The starting design is a helical minibinder of 86 residues, modelled against a metal-sulfur cluster assembly factor from a Latescibacteria bacterium. The structures and binding outcomes described here all come from computation, and none is a measurement.

Target sequence: MGKDKRNLGDLRHRVLERLKGVQDPELKTDVVSLGLIRELSVDEGGRVHIVFRPTSPLCPLAFKIALDIREAAEEVEGVREVEVEAVDFLWANQLRAFLKGAREDGLT

Starting binder sequence: GYSRRQRRFFRRSRRFIRENFSEELADFFEEYVSDEERAREFRREAREILYEMTGIEYSDESFWEPSNIGIVAIAAAELYRRKKAQ

In silico complex, binder last:
Amino acid sequence: MGKDKRNLGDLRHRVLERLKGVQDPELKTDVVSLGLIRELSVDEGGRVHIVFRPTSPLCPLAFKIALDIREAAEEVEGVREVEVEAVDFLWANQLRAFLKGAREDGLT
Amino acid sequence: GYSRRQRRFFRRSRRFIRENFSEELADFFEEYVSDEERAREFRREAREILYEMTGIEYSDESFWEPSNIGIVAIAAAELYRRKKAQ
């Protein structure tokens, strides 16, 4: 009970720390420091859900940032599956489809 | 001719555009990637558009990276919008 809760808090923290290595390519600053990570949740099955807000609703770089976020989170020990979503983004649905297709086609 | 990697990129990009943007844009994209000369022109124009939008200069080689399919689709949409407005 308390052991499982501590483990989830530790996993969430480790994912967040790894996300500090993900840079916004335009601003050359990490996505955590920029405040782009709006939600980060983990569960006991190692499933991670991340919601980020691109710096603008029209920024095509959101696609690269989302891939980088997923790759970084997937590298954390204990993570089995990562879902990344964008909010306040014109192409949020297309991004969701892209990330699904990228995994099926062997991209990171 | 196109390499196996390049042909895969074009097929995946066209499919992604058709499924997630529009048939009209997919047809436009197909015209631009029908042969290597047209594809080079598209990449040049797309890089200019992406530089305008992001400040990032993409190399010609980066346009074959599967991770760029979404960015390429957005550049195609903007290029199409510009040509339609003429």
């Amino acid at each position: 009970m308390g052991k499982d809760k501590r483990n989830l808090g530790d996993l969430r923290h480790r994912v967040l720390e790894r996300l500090k290595g993900v840079q916004d390519p335009e601003l050359k600053t990490d996505v955590v420091s920029l405040g782009l990570i709006r939600e980060l949740s983990v569960d006991e099955g190692g499933r991670v859900h991340i919601v980020f807000r691109p710096t603008s609703p029209l920024c095509p770089l959101a696609f690269k940032i989302a891939l980088d976020i997923r790759e970084a989170a997937e590298e954390v020990e204990g993570v089995r599956e990562v879902e990344v979503e964008a909010v306040d983004f014109l192409w949020a649905n297309q991004l969701r489809a892209f990330l699904k297709g990228a995994r099926e086609d062997g991209l990171t | 001719g196109y390499s196996r990697r390049q042909r895969r990129f074009f097929r995946r990009s066209r499919r992604f555009i058709r499924e997630n943007f529009s048939e009209e844009l997919a047809d436009f994209f197909e015209e631009y990637v029908s042969d290597e000369e047209r594809a080079r022109e598209f990449r040049r124009e797309a890089r200019e558009i992406l530089y305008e939008m992001t400040g990032i200069e993409y190399s010609d080689e980066s346009f074959w990276e599967p991770s760029n399919i979404g960015i390429v689709a957005i550049a195609a949409a903007e290029l199409y919008r510009r040509k339609k407005a003429q």

The binder's helix 1 lies along one side of the site. Its F16 rests against target Q94, A97 and F98, while F21 meets target W91 and Q94. Binder N20 contacts Q94 and forms a hydrogen bond with it involving the backbone, and binder R12 makes a salt bridge with target D105.

Nearby, the binder surrounds target P60 with L50, M53 and T54 from helix 3 and I71 and I74 from helix 4. T54 also reaches target L61, and I74 reaches target F63 and W91. At the edges, binder loop residue I56 meets target P25 and L61, and binder P66 meets target L107.

Each mutant is made from, and compared with, the best design so far, called the reference.

## Mutant 1: positions 57 and 64

The substitutions are E to D at position 57 and W to Y at position 64, and together they are computed to be favorable. One shortens an acidic side chain and the other shrinks an aromatic one. Both sit in binder loops and have no lasting contact with the target before or after, so the contacts do not explain the gain. Both are carried into the new reference.

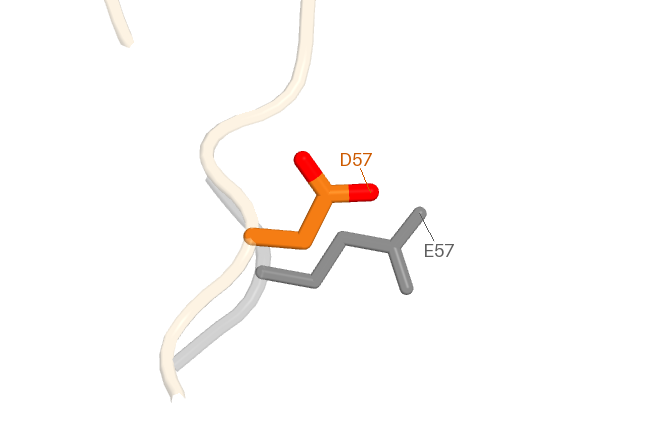
E to D at binder position 57, with no target residue near enough to draw; close-ups show the old side chain in gray, the new one in orange and target residues in blue. Each close-up shows one of several predicted models, with close polar atoms joined by dashes; the discussion ignores those that don't recur across predictions.

## Mutant 2: position 20

With N to P at position 20, the binder is predicted to bind far worse. N20, in helix 1, lies against target Q94 and hydrogen-bonds to it, whereas the mutant cannot be placed reliably on the target. Proline lacks both asparagine's polar side chain and the backbone NH that a helix uses for hydrogen bonding. It probably distorts the stretch carrying binder F16 and F21 as well. N20 stays.

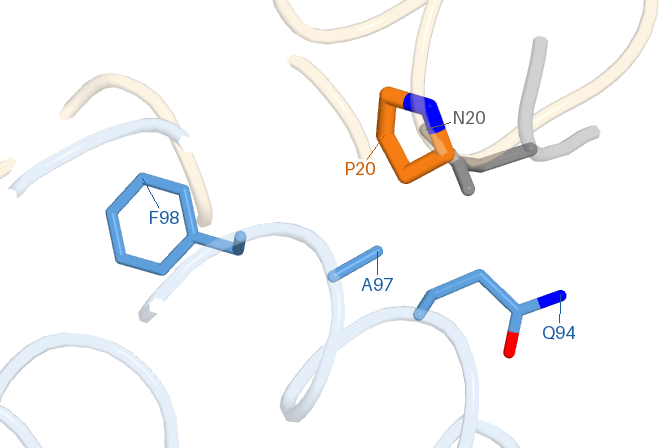
N to P at binder position 20, with target Q94, A97 and F98.

## Mutant 3: position 50

This mutant has L to I at position 50, and the modelled interface deteriorates. In the reference, this helix 3 leucine only grazes target P60. Isoleucine holds no steady contact, and elsewhere a salt bridge between binder R15 and target D105 disappears. The two side chains are equal in size, but isoleucine branches closer to the backbone, which may fit this spot less well and shift the binder. The reference keeps L50.

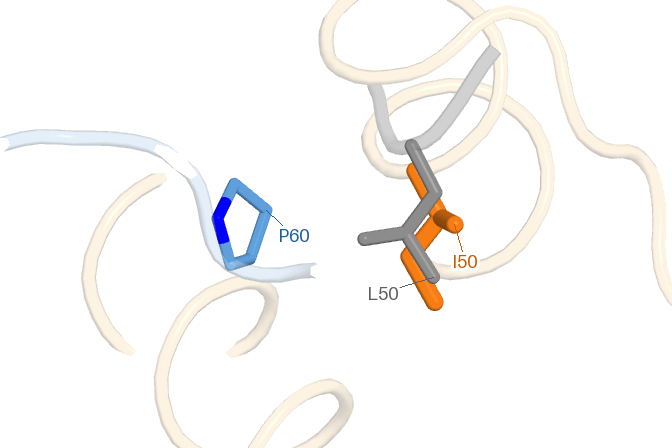
L to I at binder position 50, with target P60.

## Mutant 4: positions 12, 21 and 70

R to L at position 12, F to L at position 21 and G to M at position 70 are together computed to be strongly unfavorable. No dependable binding arrangement emerges. Leucine cannot reproduce R12's salt bridge with target D105, and it lacks the flat ring that F21 sets against target W91 and Q94. G70, in helix 4, brushes target F63 and F98, where a methionine may not have room. Any of these could be responsible, and none is kept.

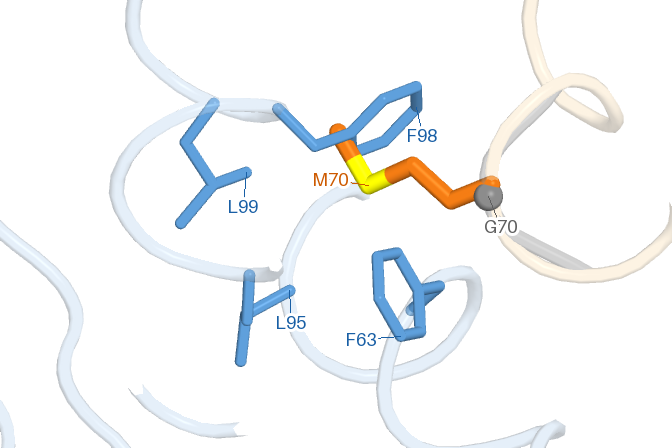
G to M at binder position 70, overlaid on the reference pose, with target F63, L95, F98 and L99.

## Mutant 5: positions 21, 53 and 70

Here the substitutions are F to V at position 21, M to Q at position 53 and G to D at position 70. The modelled interface deteriorates sharply, leaving the binder's position uncertain. Valine offers much less surface to target W91 and Q94 than phenylalanine does. Glutamine brings a polar amide to where methionine covers target P60, and aspartate puts a charge near target F63 and F98. Each plausibly suits this largely nonpolar surface poorly, but their effects cannot be separated. The reference is unchanged.

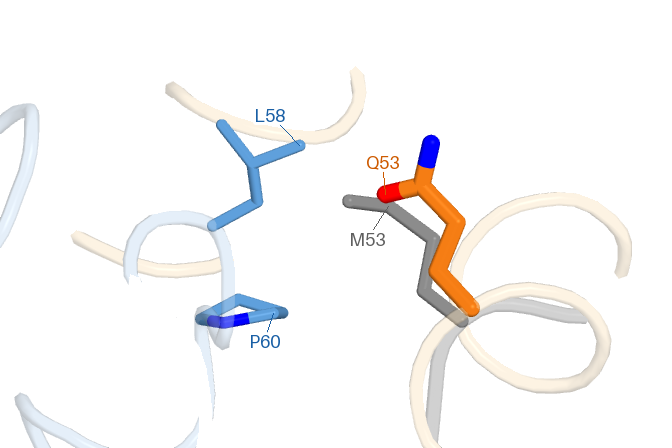
M to Q at binder position 53, overlaid on the reference pose, with target L58 and P60.

## Mutant 6: position 50

L to F at position 50 gives a mutant predicted to bind much worse. Leucine's light contact with target P60 gives way to a complex with no trustworthy geometry. Both isoleucine and phenylalanine are hydrophobic, so that property alone is not enough here. The position seems to need leucine's shape, perhaps for the binder's own packing as much as for the target. L50 remains.

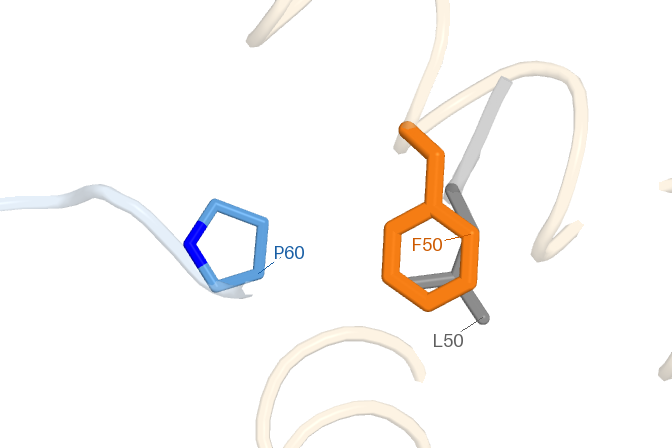
L to F at binder position 50, with target P60.

## Mutant 7: position 53

The substitution M to E at position 53 is computed to be highly unfavorable. Methionine lies against the ring of target P60, while the glutamate mutant has no well-defined placement. A carboxylate pressed against proline would give up water without gaining a charged partner. This single substitution suggests that position 53 needs a nonpolar side chain, which also fits mutant 5. M53 is retained.

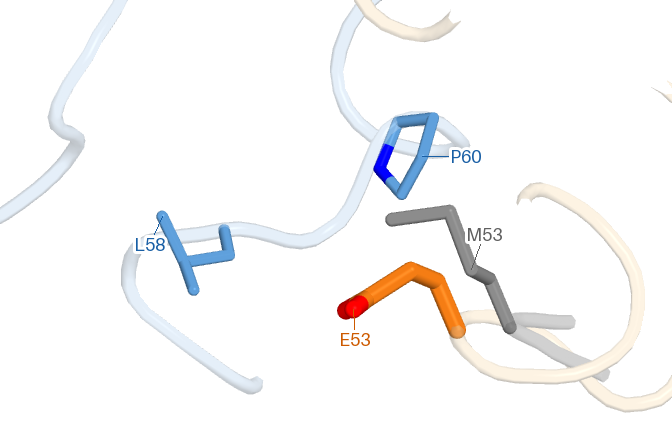
M to E at binder position 53, with target L58 and P60.

## Mutant 8: position 74

When the substitution is I to K at position 74, the modelled interface deteriorates severely. From helix 4, I74 fits against target P60, F63 and W91, and with lysine there the binder no longer docks convincingly. The likely cause is a long, charged side chain forced into a snug hydrophobic pocket. The substitution is dropped.

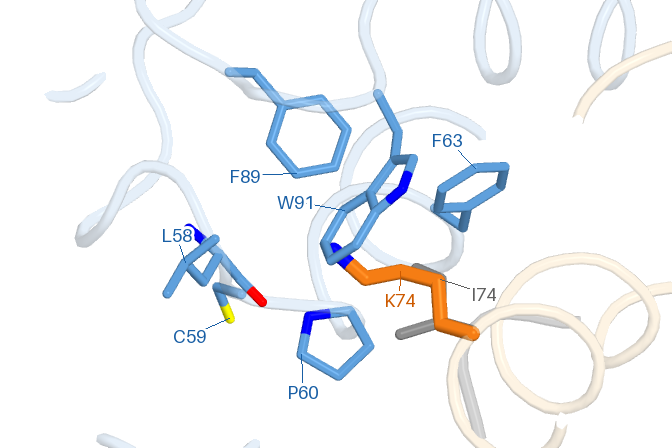
I to K at binder position 74, overlaid on the reference pose, with target L58, C59, P60, F63, F89 and W91.

## Mutant 9: positions 15 and 56

This mutant combines R to K at position 15 with I to Y at position 56, and it is predicted to bind worse. Lysine keeps the positive charge in helix 1 but does not maintain arginine's salt bridge with target D105. In the loop, tyrosine contacts target L61 just as isoleucine does, and elsewhere binder I71 gains a contact with target F63. That extra contact does not bring a better outcome. Either the lost bridge or the bulkier loop residue could be the cause, and neither substitution is adopted.

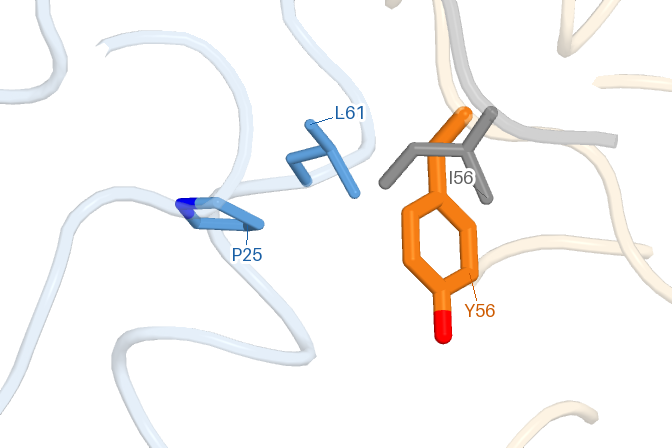
I to Y at binder position 56, with target P25 and L61.

## Mutant 10: position 58

With Y to F at position 58, the modelled interface improves. The loop tyrosine makes only a glancing contact with target L61, and phenylalanine makes no persistent one. Since only a hydroxyl is removed, the ring may settle better within the binder, although the contacts themselves give no explanation. F58 joins the reference.

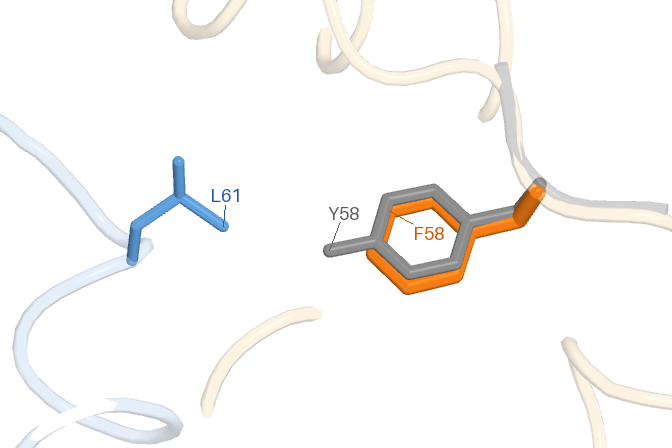
Y to F at binder position 58, with target L61.

## Mutant 11: positions 23, 65 and 74

The substitutions are E to D at position 23, E to D at position 65 and I to V at position 74. This mutant is predicted to bind better. Position 23, in helix 2, and position 65, in a loop, stay clear of the target with either acid. Valine is one carbon smaller than isoleucine yet still meets target P60, F63 and W91. The pocket therefore appears to accept a smaller branched hydrophobe, though the gain cannot be assigned to valine alone. All three go forward.

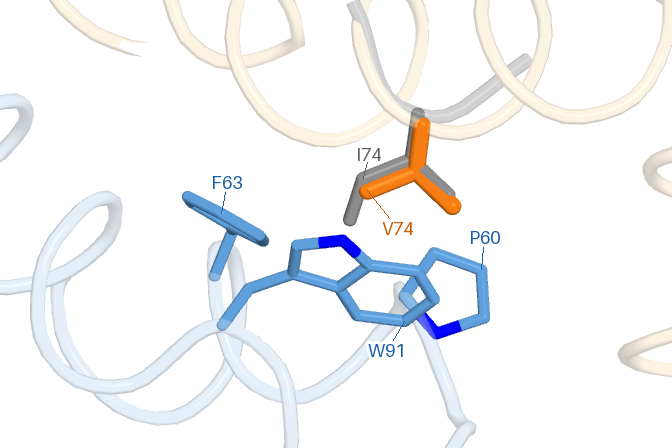
I to V at binder position 74, with target P60, F63 and W91.

## Mutant 12: positions 12, 67 and 74

Combining R to I at position 12, S to Q at position 67 and V to F at position 74 is computed to be very unfavorable. The mutant finds no credible seat on the target. In this reference, R12 lies against target L107, and S67 in helix 4 skims target L67 and F98. Isoleucine shortens the first side chain and glutamine lengthens the second. Phenylalanine may also overfill the pocket that V74 occupies among target P60, F63 and W91, but it is not tested alone. All three are discarded.

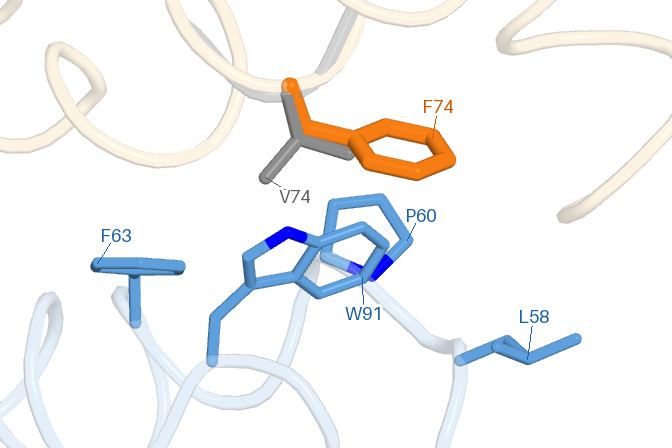
V to F at binder position 74, overlaid on the reference pose, with target L58, P60, F63 and W91.

## Mutant 13: positions 2, 43 and 47

This mutant carries Y to F at position 2, R to Q at position 43 and R to A at position 47, and the modelled interface improves. Position 2 is in a loop at the binder's N-terminus, and the others are in helix 3. None engages the target steadily before or after. Removing two positive charges, or adding helix-favoring alanine, might help the binder's own fold, but the contacts leave the reason open. This mutant becomes the reference.

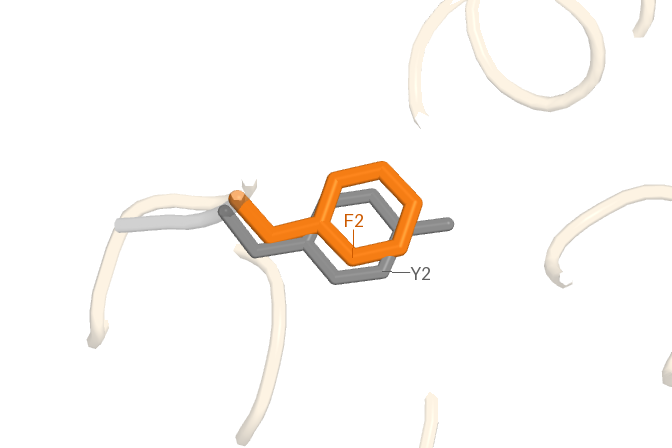
Y to F at binder position 2, with no target residue near enough to draw.

## Mutant 14: position 54

After T to A at position 54, the binder is predicted to bind worse. Alanine still touches target P60 and L61 from helix 3, as threonine does, but nearby binder I56 loses its contact with target P25. Threonine's extra bulk or its hydroxyl may help hold the following loop against the target. T54 stays in place.

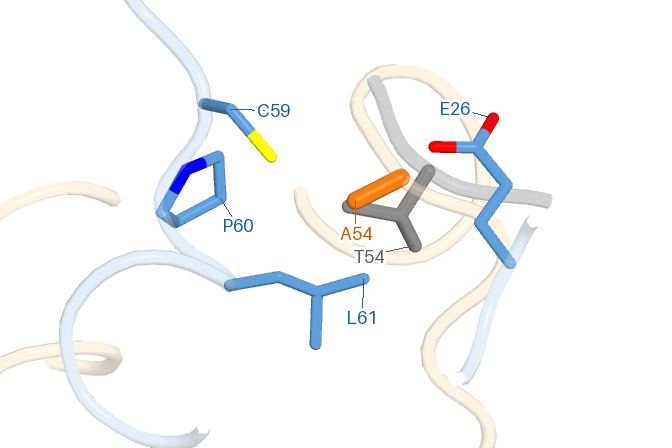
T to A at binder position 54, with target E26, C59, P60 and L61.

## Mutant 15: position 15

The substitution R to L at position 15 is computed to be roughly neutral. In this reference, arginine has only a marginal contact with target D105. Leucine has no stable contact, while binder N20 gains one with target Q94. The charge at position 15 thus looks dispensable here, which cautions against blaming the lost salt bridge alone for mutants 3 and 9. The reference keeps R15.

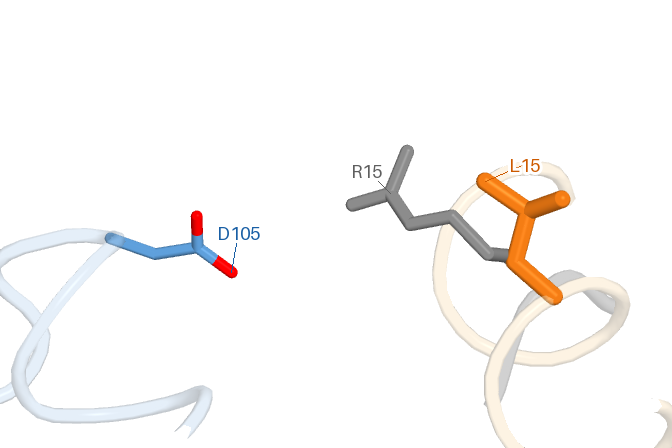
R to L at binder position 15, with target D105.

## Mutant 16: positions 16, 54 and 67

With F to Q at position 16, T to I at position 54 and S to D at position 67, the mutant is predicted to bind far worse. Its placement on the target is unresolved. Glutamine removes the ring that covers target Q94, A97 and F98, and isoleucine adds bulk where threonine meets target P60 and L61. Aspartate introduces a charge where serine lightly contacts target L67, F98 and L107. Each is a plausible liability, and none is carried forward.

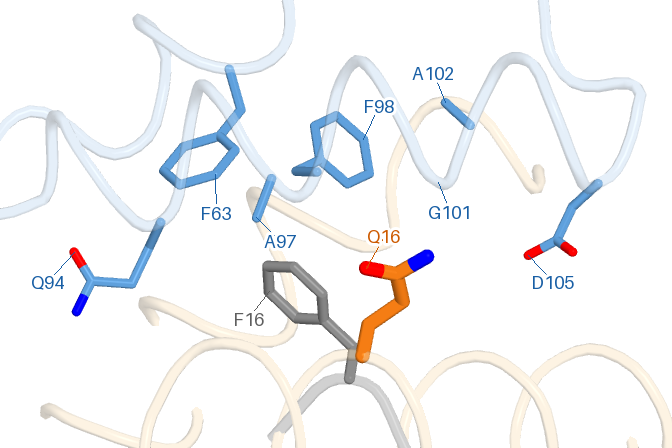
F to Q at binder position 16, overlaid with target F63, Q94, A97, F98, G101, A102 and D105.

## The resulting design

The best design overall is mutant 13, which includes the substitutions from mutants 1, 10 and 11. It is predicted to bind far better than the start, and its interface is modelled with confidence.

Final binder sequence: GFSRRQRRFFRRSRRFIRENFSDELADFFEEYVSDEERAREFQREAAEILYEMTGIDFSDESFYDPSNIGIVAVAAAELYRRKKAQ

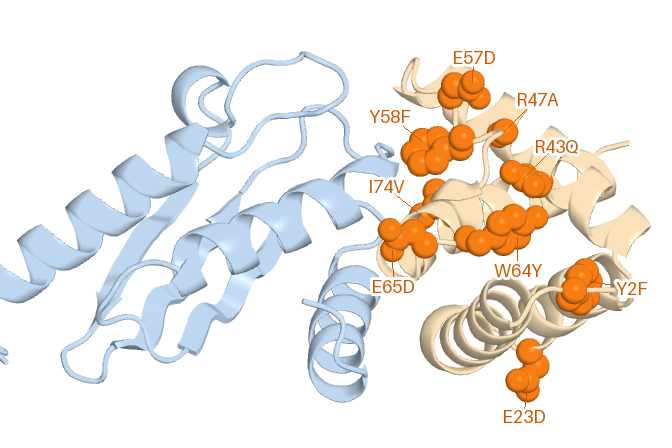
The whole final complex, with the target in pale blue, the binder in pale orange and side chains that differ from the start as orange spheres.

Of the retained substitutions, only V74 is in steady contact with the target. The predictions thus favor preserving the original interface while making mostly modest changes around it, for reasons the contacts do not reveal.

Around target P60, they favor a close-fitting, mostly nonpolar cradle: leucine at binder position 50, methionine at 53, threonine at 54, and valine or isoleucine at 74, which also meets target F63 and W91. Binder I56, P66 and I71 complete this face. On helix 1, the favored design keeps aromatic F16 against target Q94, A97 and F98, aromatic F21 against target W91 and Q94, N20 hydrogen-bonded to Q94, and R12 paired with target D105. Position 15 appears more forgiving.

The clearest things to avoid, according to the predictions, are charge at binder positions 53 and 74, proline at 20, isoleucine or phenylalanine at 50, and alanine at 54. Replacing R12, F16 or F21, or enlarging S67, G70 or the pocket residue at 74, also looks risky, although that evidence comes largely from mutants with several substitutions.